# Shaping a nanobody against V-type ATP synthase subunit F

The target is V-type ATP synthase subunit F from a Candidatus Bathyarchaeota archaeon: MPGRIVVIADEETCTLFRLAGIGETYSVADPGEARRIVEQLEKGEDYILALVSERIASSMEGFEDLAVNLKMVTLIAFPDRRGAPTKATDTLREIVKRAIGFEVAV

The starting nanobody is: DVQLVESGGGSVQAGGSLRLSCAASGKTFSILQMGWFRQAPGKEREGVAAGITRTGITYYADSVKGRFTVSLDNAENTVYLQMNSLKPEDTALYYCAASRVAVFLSISAERYQYWGQGTQVTVSS

Backbone model:
């Protein structure tokens, strides 16, 4: 069964992922919106690797319990891009590279 | 509710190899990431390597990249650290850790809720 990779983050981060080649992005303003998106994705028939920005993940009540109990969606948080500016770009490339490799291997 | 037990530590000459094991028990279904940390006397604890249980994606600190390999046996709830080409600076107390959250590229200790007691690795020149 083919897998999908999705990103749930703020608009700026989603734009960077789209530019890096991950086109299915969900720009959210708050963690409640992010939770609803994850729950909708879980109802589908595709296996999904969902990359959730660490800011949203850390502010979402019940994130750990949600992540453990999902069957179709695998939630993986990714680091806030606010570290060293030059490392933020390298971190994004590495995340994309690992995510694309996961999609191929699944 | 999750217990971690490390084994496989010991003394070895520089250039040698060791394999550490960490067996998890209890509510292991809730573990989404496992990792290895180390602390030498007088130094800060540092992340060494980690793996995401559901995907098999692995990460390494720059200082061990190419020499250490983390692997996961989900059927046995066990994580391994194969340490090759050991150096005296690898001498440390090695800890197994587990997290209920999977985080890309993170070997930061604050993300891990469960910790083992540690196993000593000593590398002599």
């Amino acid at each position: 069964m083919p897998g999908r990779i999705v990103v749930i983050a703020d608009e700026e981060t989603c734009t960077l992922f789209r530019l890096a080649g991950i086109g299915e992005t969900y720009s959210v303003a708050d963690p409640g919106e992010a939770r609803r998106i994850v729950e909708q994705l879980e109802k589908g028939e595709d296996y999904i690797l969902a990359l959730v920005s660490e800011r949203i993940a850390s502010s979402m009540e019940g994130f750990e319990d949600l992540a453990v109990n999902l069957k179709m969606v695998t939630l993986i948080a990714f680091p806030d891009r606010r570290g060293a500016p030059t490392k933020a770009t390298d971190t994004l490339r590495e995340i994309v590279k690992r995510a694309i490799g996961f999609e191929v291997a699944v | 509710d999750v217990q971690l037990v490390e084994s496989g530590g010991g003394s070895v000459q520089a250039g040698g190899s060791l394999r550490l094991s960490c067996a998890a028990s209890g509510k292991t279904f809730s573990i989404l990431q496992m990792g290895w940390f180390r602390q030498a006397p007088g130094k800060e604890r540092e992340g060494v390597a980690a793996g995401i249980t559901r995907t098999g994606i692995t990460y390494y600190a720059d200082s061990v990249k190419g020499r250490f390999t983390v692997s996961l046996d989900n059927a046995e709830n066990t994580v391994y650290l194969q340490m090759n080409s050991l150096k005296p600076e690898d001498t440390a107390l090695y800890y197994c850790a587990a997290s209920r959250v999977a985080v890309f590229l993170s070997i930061s200790a604050e993300r891990y809720q469960y910790w083992g007691q540690g196993t000593q690795v000593t590398v002599s020149s």

Numbering is sequential along each chain, not by an antibody scheme. The site combines a target strand carrying Ile76, Ala77 and Phe78 with helical residues including Glu54, Glu64, Val68 and Ile95. The nanobody's CDR3 loop pairs with that strand, while CDR1 and CDR2 meet target Ala67 and Val68.

All structures and binding effects here are computed predictions, not laboratory measurements. Each design builds on the best so far, the working design, and substitutions carry forward only where stated.

## p.Phe29Leu/p.Leu32Phe/p.Val103Ile

What happens when three hydrophobic side chains in CDR1 and CDR3 change size? Predicted binding is greatly reduced. Binder Phe29 and Leu32 originally rest against target Val68, and Val103 against target Ala77; now the nanobody cannot be placed reliably. Shape may matter as well as hydrophobicity.

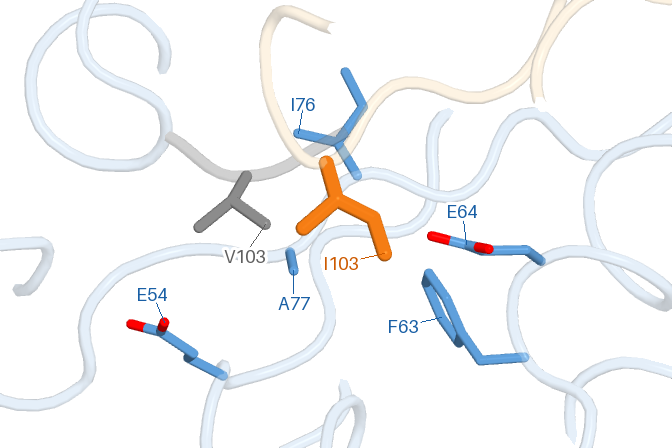
Binder p.Val103Ile near target Ile76 and Ala77, with the old side chain gray, the new one orange and target residues blue. Here and below, any dashes link polar atoms that lie close in one sampled model; the description keeps to bonds found in a majority of the models.

## p.Thr55Ser/p.Arg100Leu

How about a smaller hydroxyl side chain in CDR2 and leucine in CDR3? The modelled interaction gets much weaker, with no dependable pose. Binder Thr55 only grazes the target, whereas Arg100 forms salt bridges with target Glu64 and Asp65, making the lost charge the likelier cause.

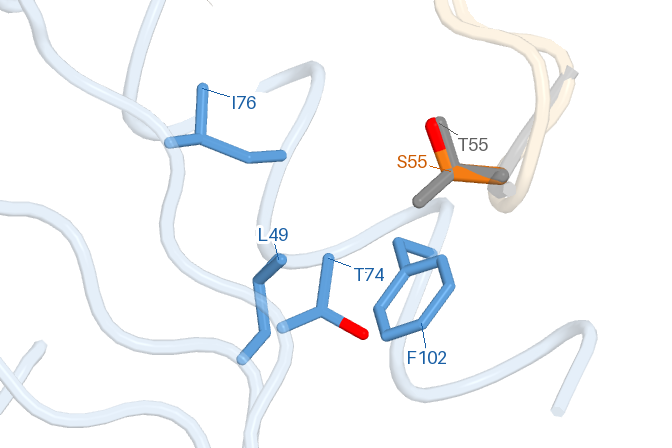
Binder p.Thr55Ser, overlaid on the earlier pose, near target Leu49 and Thr74.

## p.Ile57Val/p.Tyr59Trp

What if one CDR2 side chain shrinks while another grows? This design is predicted to bind more weakly. Valine loses a light touch on target Phe102, and tryptophan one on target Arg98. Binder Arg54 and Arg100 also lose their original packing, suggesting effects beyond the substituted positions.

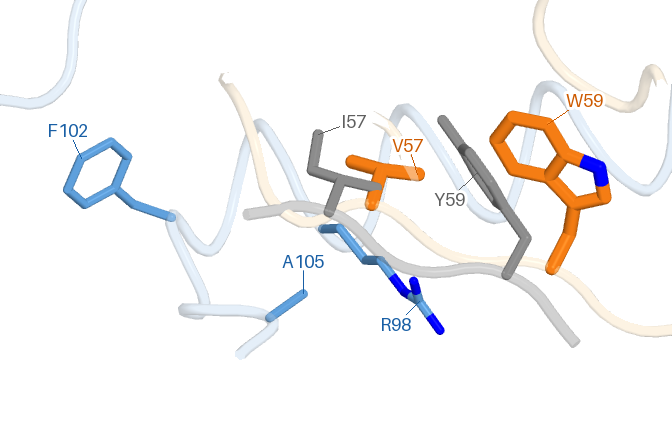
Binder p.Ile57Val/p.Tyr59Trp near target Arg98 and Phe102.

## p.Arg100Leu/p.Ala102Pro/p.Leu105Ile

How does CDR3 respond to leucine, proline and isoleucine together? Expected affinity falls sharply, and placement becomes uncertain. Binder Ala102 normally makes a backbone hydrogen bond with target Ala77. Proline, rigid and lacking an amide hydrogen, could disrupt that pairing, although Arg100's charge is also gone.

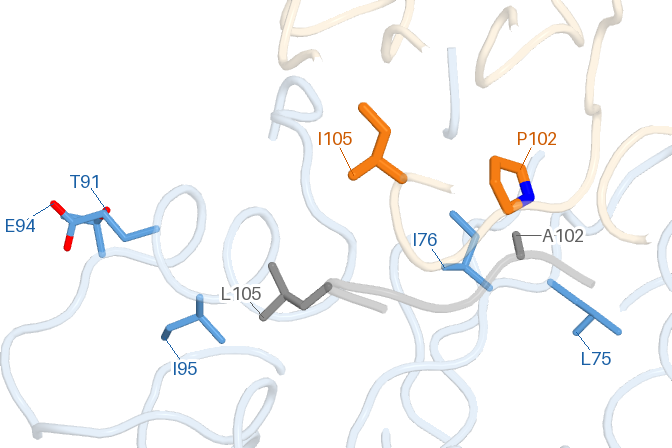
Binder p.Ala102Pro/p.Leu105Ile near target Ile76 and Glu94.

## p.Ile57Arg/p.Ala102Asp

What do new charges in CDR2 and CDR3 do? They greatly reduce predicted binding, leaving no trustworthy complex. Binder Ala102 sits against hydrophobic target Ile76, where aspartate would probably shed water without finding a partner. The arginine may contribute too.

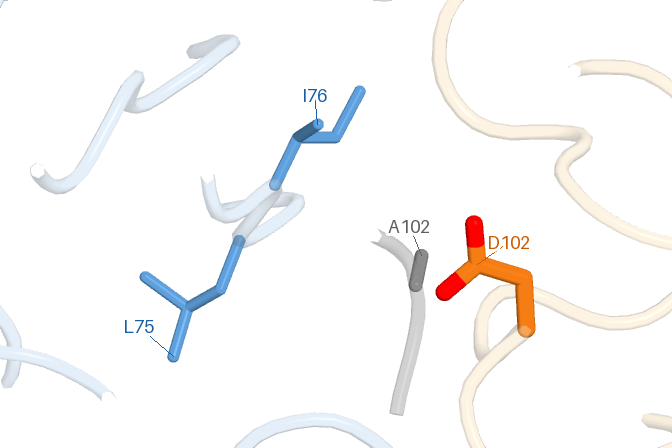
Binder p.Ala102Asp beside target Leu75 and Ile76.

## p.Ser30Arg/p.Arg54Leu/p.Val103Thr

And if polarity changes in all three loops? The modelled interaction becomes far weaker, its geometry unresolved. Binder Arg54 hydrogen-bonds to the backbone of target Ala67 and Val68, which leucine's side chain cannot do. That loss is a plausible cause, though not isolated here.

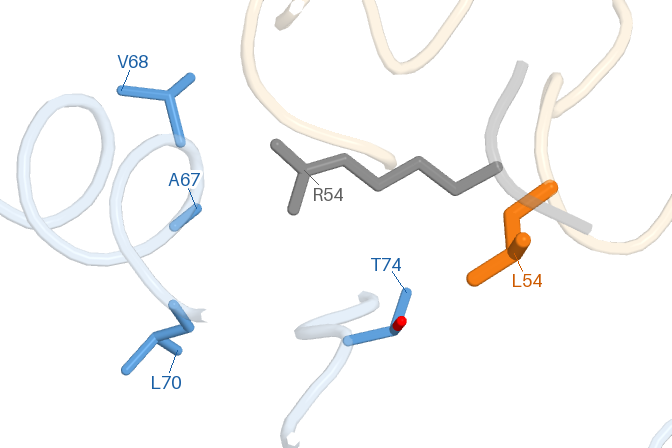
Binder p.Arg54Leu near target Ala67 and Val68.

## p.Phe29Trp/p.Arg54His

How do a larger CDR1 ring and a CDR2 histidine fare? They are expected to reduce affinity. Binder Trp29 only brushes target Val68, where phenylalanine packs, and His54 makes no lasting contact. Histidine can donate hydrogen bonds but probably lacks arginine's reach.

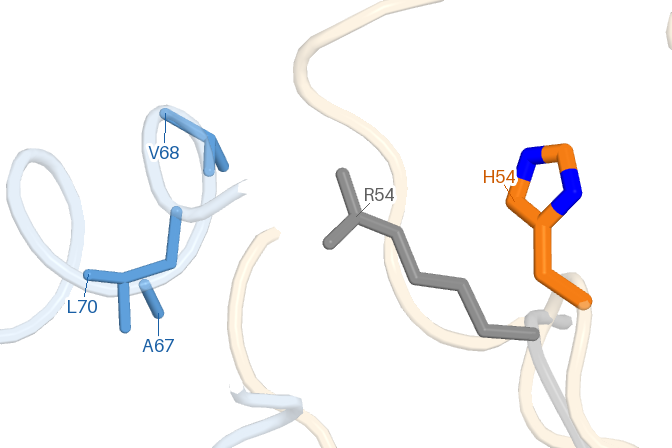
Binder p.Arg54His near target Ala67, Val68 and Leu70.

## p.Ile52Thr/p.Val103Asp

What follows when two hydrophobic residues turn polar? Predicted binding drops steeply, and no reliable arrangement emerges. Binder Ile52 and Val103 cover target Ile76 and Ala77 respectively, a nonpolar surface that probably suits threonine and aspartate poorly.

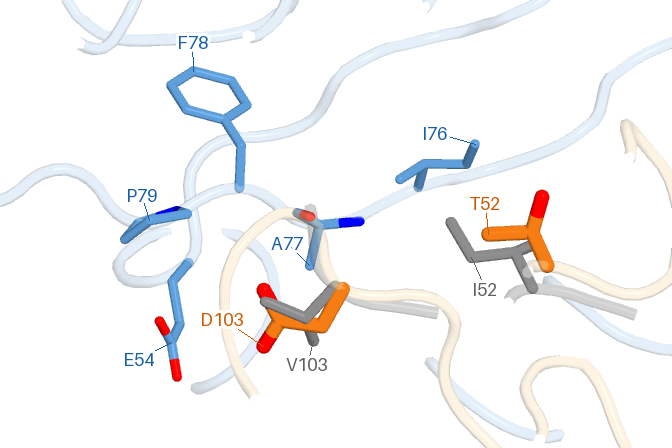
Binder p.Ile52Thr/p.Val103Asp near target Glu54, Ile76 and Ala77.

## p.Ser30Asp/p.Arg100Val

What if CDR1 gains an acid while CDR3 trades arginine for valine? The nanobody is predicted to bind much more weakly and has no settled position. Valine cannot replace the salt bridges to target Glu64 and Asp65, and both substitutions make the binder more negative, presumably unhelpful near those acids.

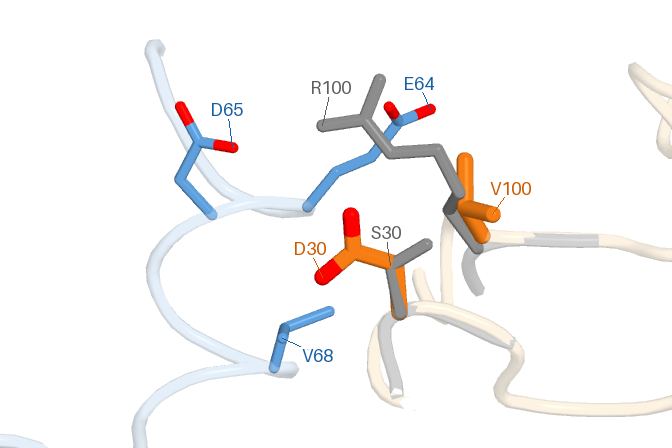
Binder p.Ser30Asp/p.Arg100Val, overlaid on the earlier pose, near target Glu64, Asp65 and Val68.

## p.Val103Tyr/p.Ile107Asn

What comes of tyrosine and asparagine in CDR3? Predicted binding is improved, and this becomes the working design. Binder Tyr103 lies against target Ala77 just as valine does, while position 107 makes no stable contact before or after. The contacts do not explain the gain.

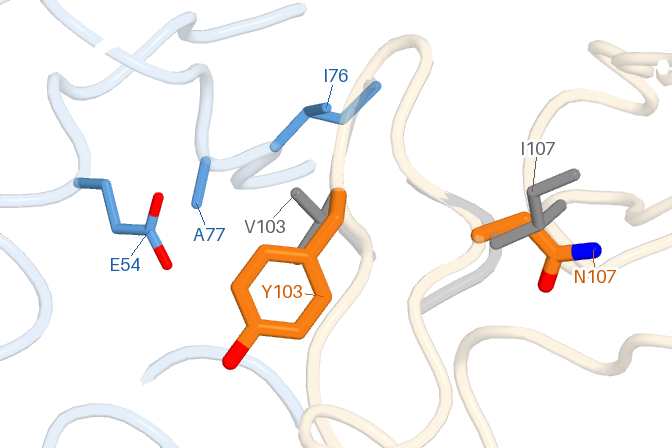
Binder p.Val103Tyr/p.Ile107Asn with target Glu54, Ile76 and Ala77.

## p.Leu32Gly/p.Arg100Asp/p.Tyr103Phe

How do a CDR1 glycine, a charge reversal and a removed hydroxyl combine? The modelled interaction weakens greatly, without a credible pose. Glycine removes the side chain covering target Ala67 and Val68, and binder Asp100 may repel target Glu64. The hydroxyl's role cannot be separated.

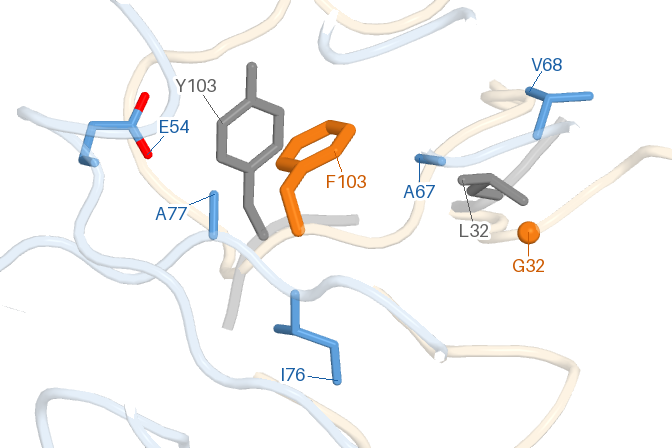
Binder p.Leu32Gly/p.Tyr103Phe near target Ala67, Val68 and Ala77.

## p.Arg54Met/p.Ile57Leu

What about methionine and leucine in CDR2? Predicted binding is reduced. Binder Leu57 gains packing against target Phe102, but Met54 loses arginine's hydrogen bonds to the backbone of target Ala67, Val68 and Leu70. A long side chain without donors seems insufficient.

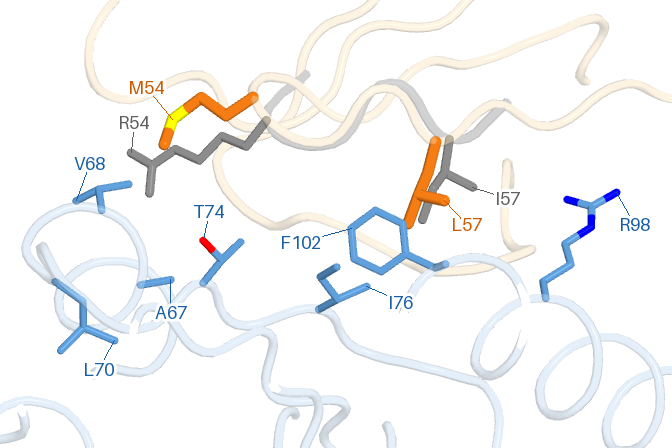
Binder p.Arg54Met/p.Ile57Leu near target Ala67, Val68 and Phe102.

## p.Ser30Ile/p.Ala102Lys

What happens when two small residues become isoleucine and lysine? The pair is expected to reduce affinity severely, and the pose becomes doubtful. Binder Ser30 only skims target Val68, so suspicion falls mainly on the long, charged lysine replacing alanine against target Ile76.

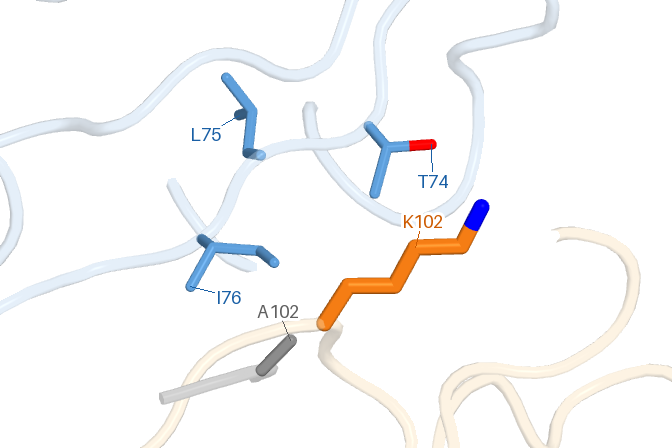
Binder p.Ala102Lys near target Thr74, Leu75 and Ile76.

## p.Leu32Tyr/p.Phe104Trp

How does added aromatic bulk in CDR1 and CDR3 play out? This design is predicted to bind far more weakly. Both positions keep their partners, including target Ile76, Phe78 and Ile95 for binder Trp104. Yet the nanobody shifts, and target Val68 loses binder Phe29's packing and Arg54's hydrogen bond. The larger rings may fit only by displacing other contacts.

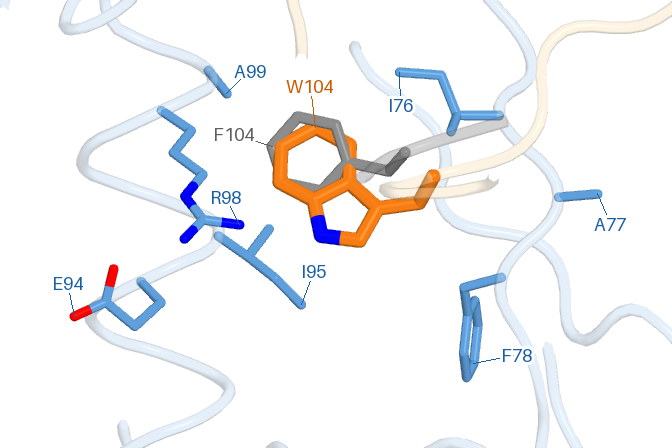
Binder p.Phe104Trp among target Ile76, Phe78, Ile95 and Arg98.

## p.Ser30Asp/p.Arg111Pro

Where do a CDR1 aspartate and a CDR3 proline lead? Predicted binding is much reduced. Binder Asp30 grazes target Val68 as serine does, while Pro111 loses the salt bridge to target Glu54. New contacts elsewhere, including a hydrogen bond from binder Tyr103 to that glutamate, apparently cannot compensate. Proline may also constrain the loop.

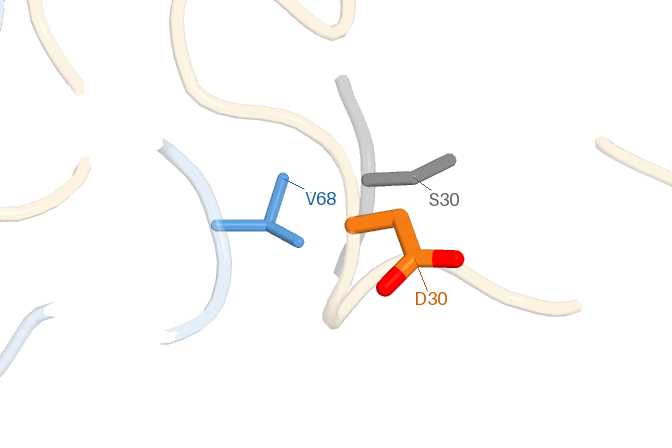
Binder p.Ser30Asp beside target Val68.

## p.Phe29Tyr/p.Phe104Leu/p.Arg111His

What if two phenylalanines become tyrosine and leucine, and an arginine becomes histidine? The modelled interaction gets stronger, and all three enter the working design. Binder Leu104 keeps target Ile76, Phe78, Ile95 and the backbone bond to Ala77, but stops packing against Arg98. Binder His111 hydrogen-bonds to target Glu54 in place of the salt bridge, and Tyr29 loosens from target Val68. Leucine may fit the hydrophobic patch better, but its contribution is not isolated.

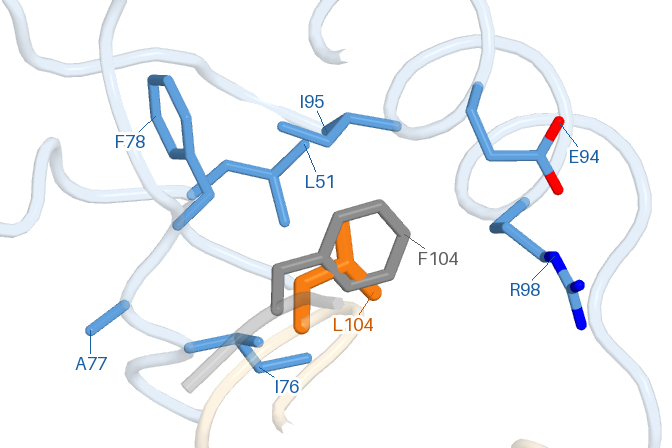
Binder p.Phe104Leu among target Ile76, Phe78 and Ile95.

## p.Gly56Lys/p.Thr58Arg/p.Ala102Val

How do two positive charges in CDR2 and valine in CDR3 perform? Expected affinity is reduced. Neither charge finds a firm partner. Binder Val102 preserves alanine's strand contacts, but the pose moves and binder Ile52 leaves target Ile76, possibly through crowding.

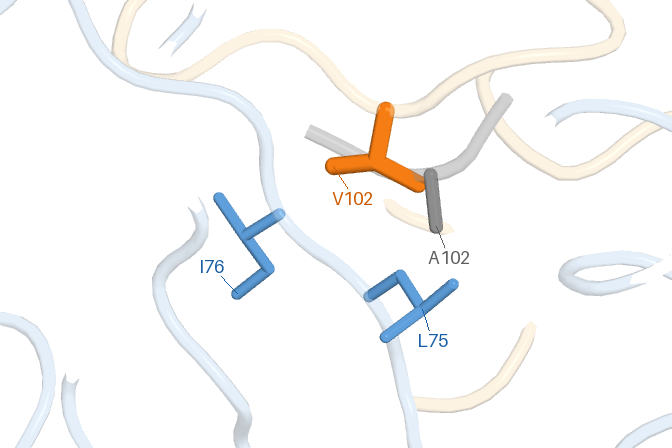
Binder p.Ala102Val beside target Leu75 and Ile76.

## p.Leu105Gly/p.His111Arg

What results from a CDR3 glycine and arginine's return? The nanobody is predicted to bind more tightly, so both join the working design. Binder Gly105 trades leucine's packing against target Glu94 and Ile95 for a backbone hydrogen bond to Arg98. Binder Arg111 restores the salt bridge with target Glu54, and binder Tyr103 gains target Phe78 and Pro79, although binder Val101 leaves target Phe63. Loop flexibility and the restored charge may both help.

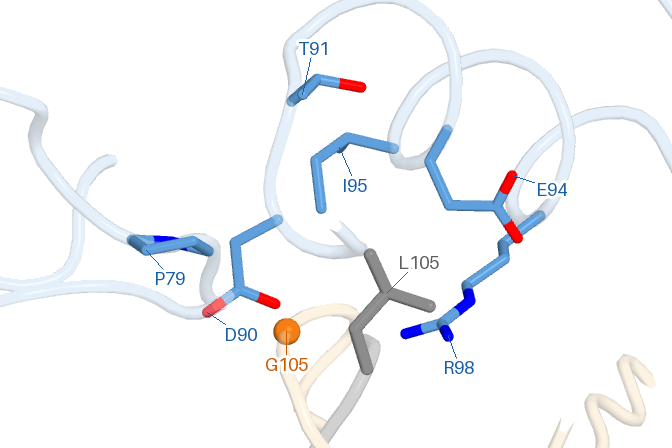
Binder p.Leu105Gly near target Glu94, Ile95 and Arg98.

## p.Tyr29Leu/p.Thr55Met/p.Ser106Asp

What do leucine, methionine and aspartate do, one in each loop? The modelled interaction gets much weaker. Binder Leu29 stays marginal, and Met55 contacts target Leu49 instead of Thr74. Binder Asp106 loses serine's hydrogen bonds to target Asp90, plausibly through repulsion. The pose also shifts, costing binder Arg54 its bond to target Ala67.

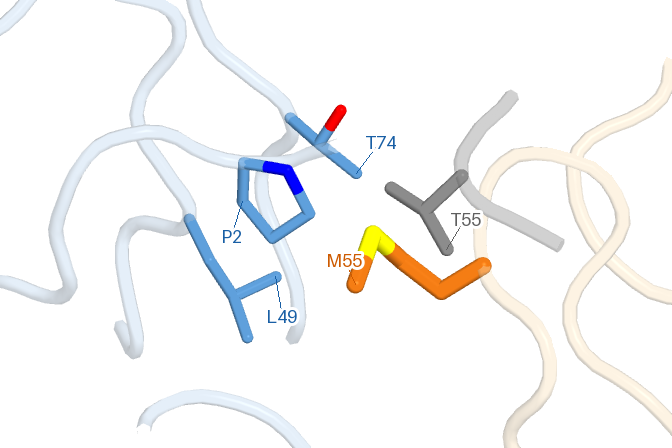
Binder p.Thr55Met near target Leu49 and Thr74.

## What this target wants from a binder

The best design carries p.Phe29Tyr/p.Val103Tyr/p.Phe104Leu/p.Leu105Gly/p.Ile107Asn, has a confidently modelled interface, and is predicted to bind far more tightly than the start: DVQLVESGGGSVQAGGSLRLSCAASGKTYSILQMGWFRQAPGKEREGVAAGITRTGITYYADSVKGRFTVSLDNAENTVYLQMNSLKPEDTALYYCAASRVAYLGSNSAERYQYWGQGTQVTVSS

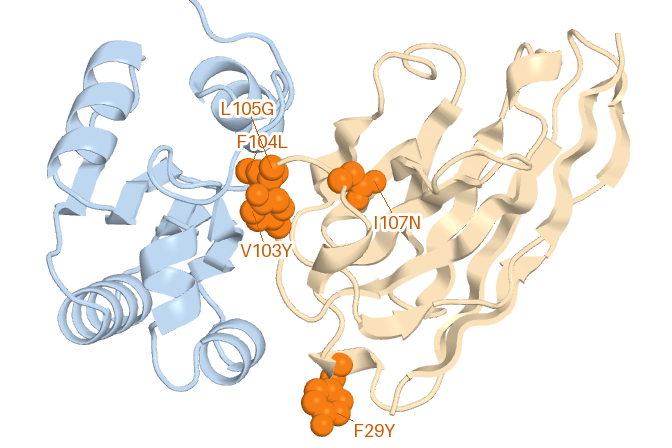
The whole complex, with the target pale blue, the binder pale orange and side chains differing from the start as orange spheres.

The predictions favor a CDR3 whose positions 102 and 104 pair with the backbone of target Ala77. Along that binder loop they favor small Ala102, aromatic Tyr103, medium-sized hydrophobic Leu104 and flexible Gly105. Binder Leu32 and Ile52 add nonpolar cover for target Val68 and Ile76.

Polar anchors surround this core: binder Arg54 for the target backbone at Ala67 and Val68, Arg100 for target Glu64, Ser106 for target Asp90, and arginine or histidine at 111 for target Glu54.

The predictions disfavor replacing binder Arg54 or Arg100, enlarging Ala102, placing tryptophan at 104 or proline at 111, and bringing acids near the target's acids. Because the substitutions come in groups, each single-position preference remains an inference.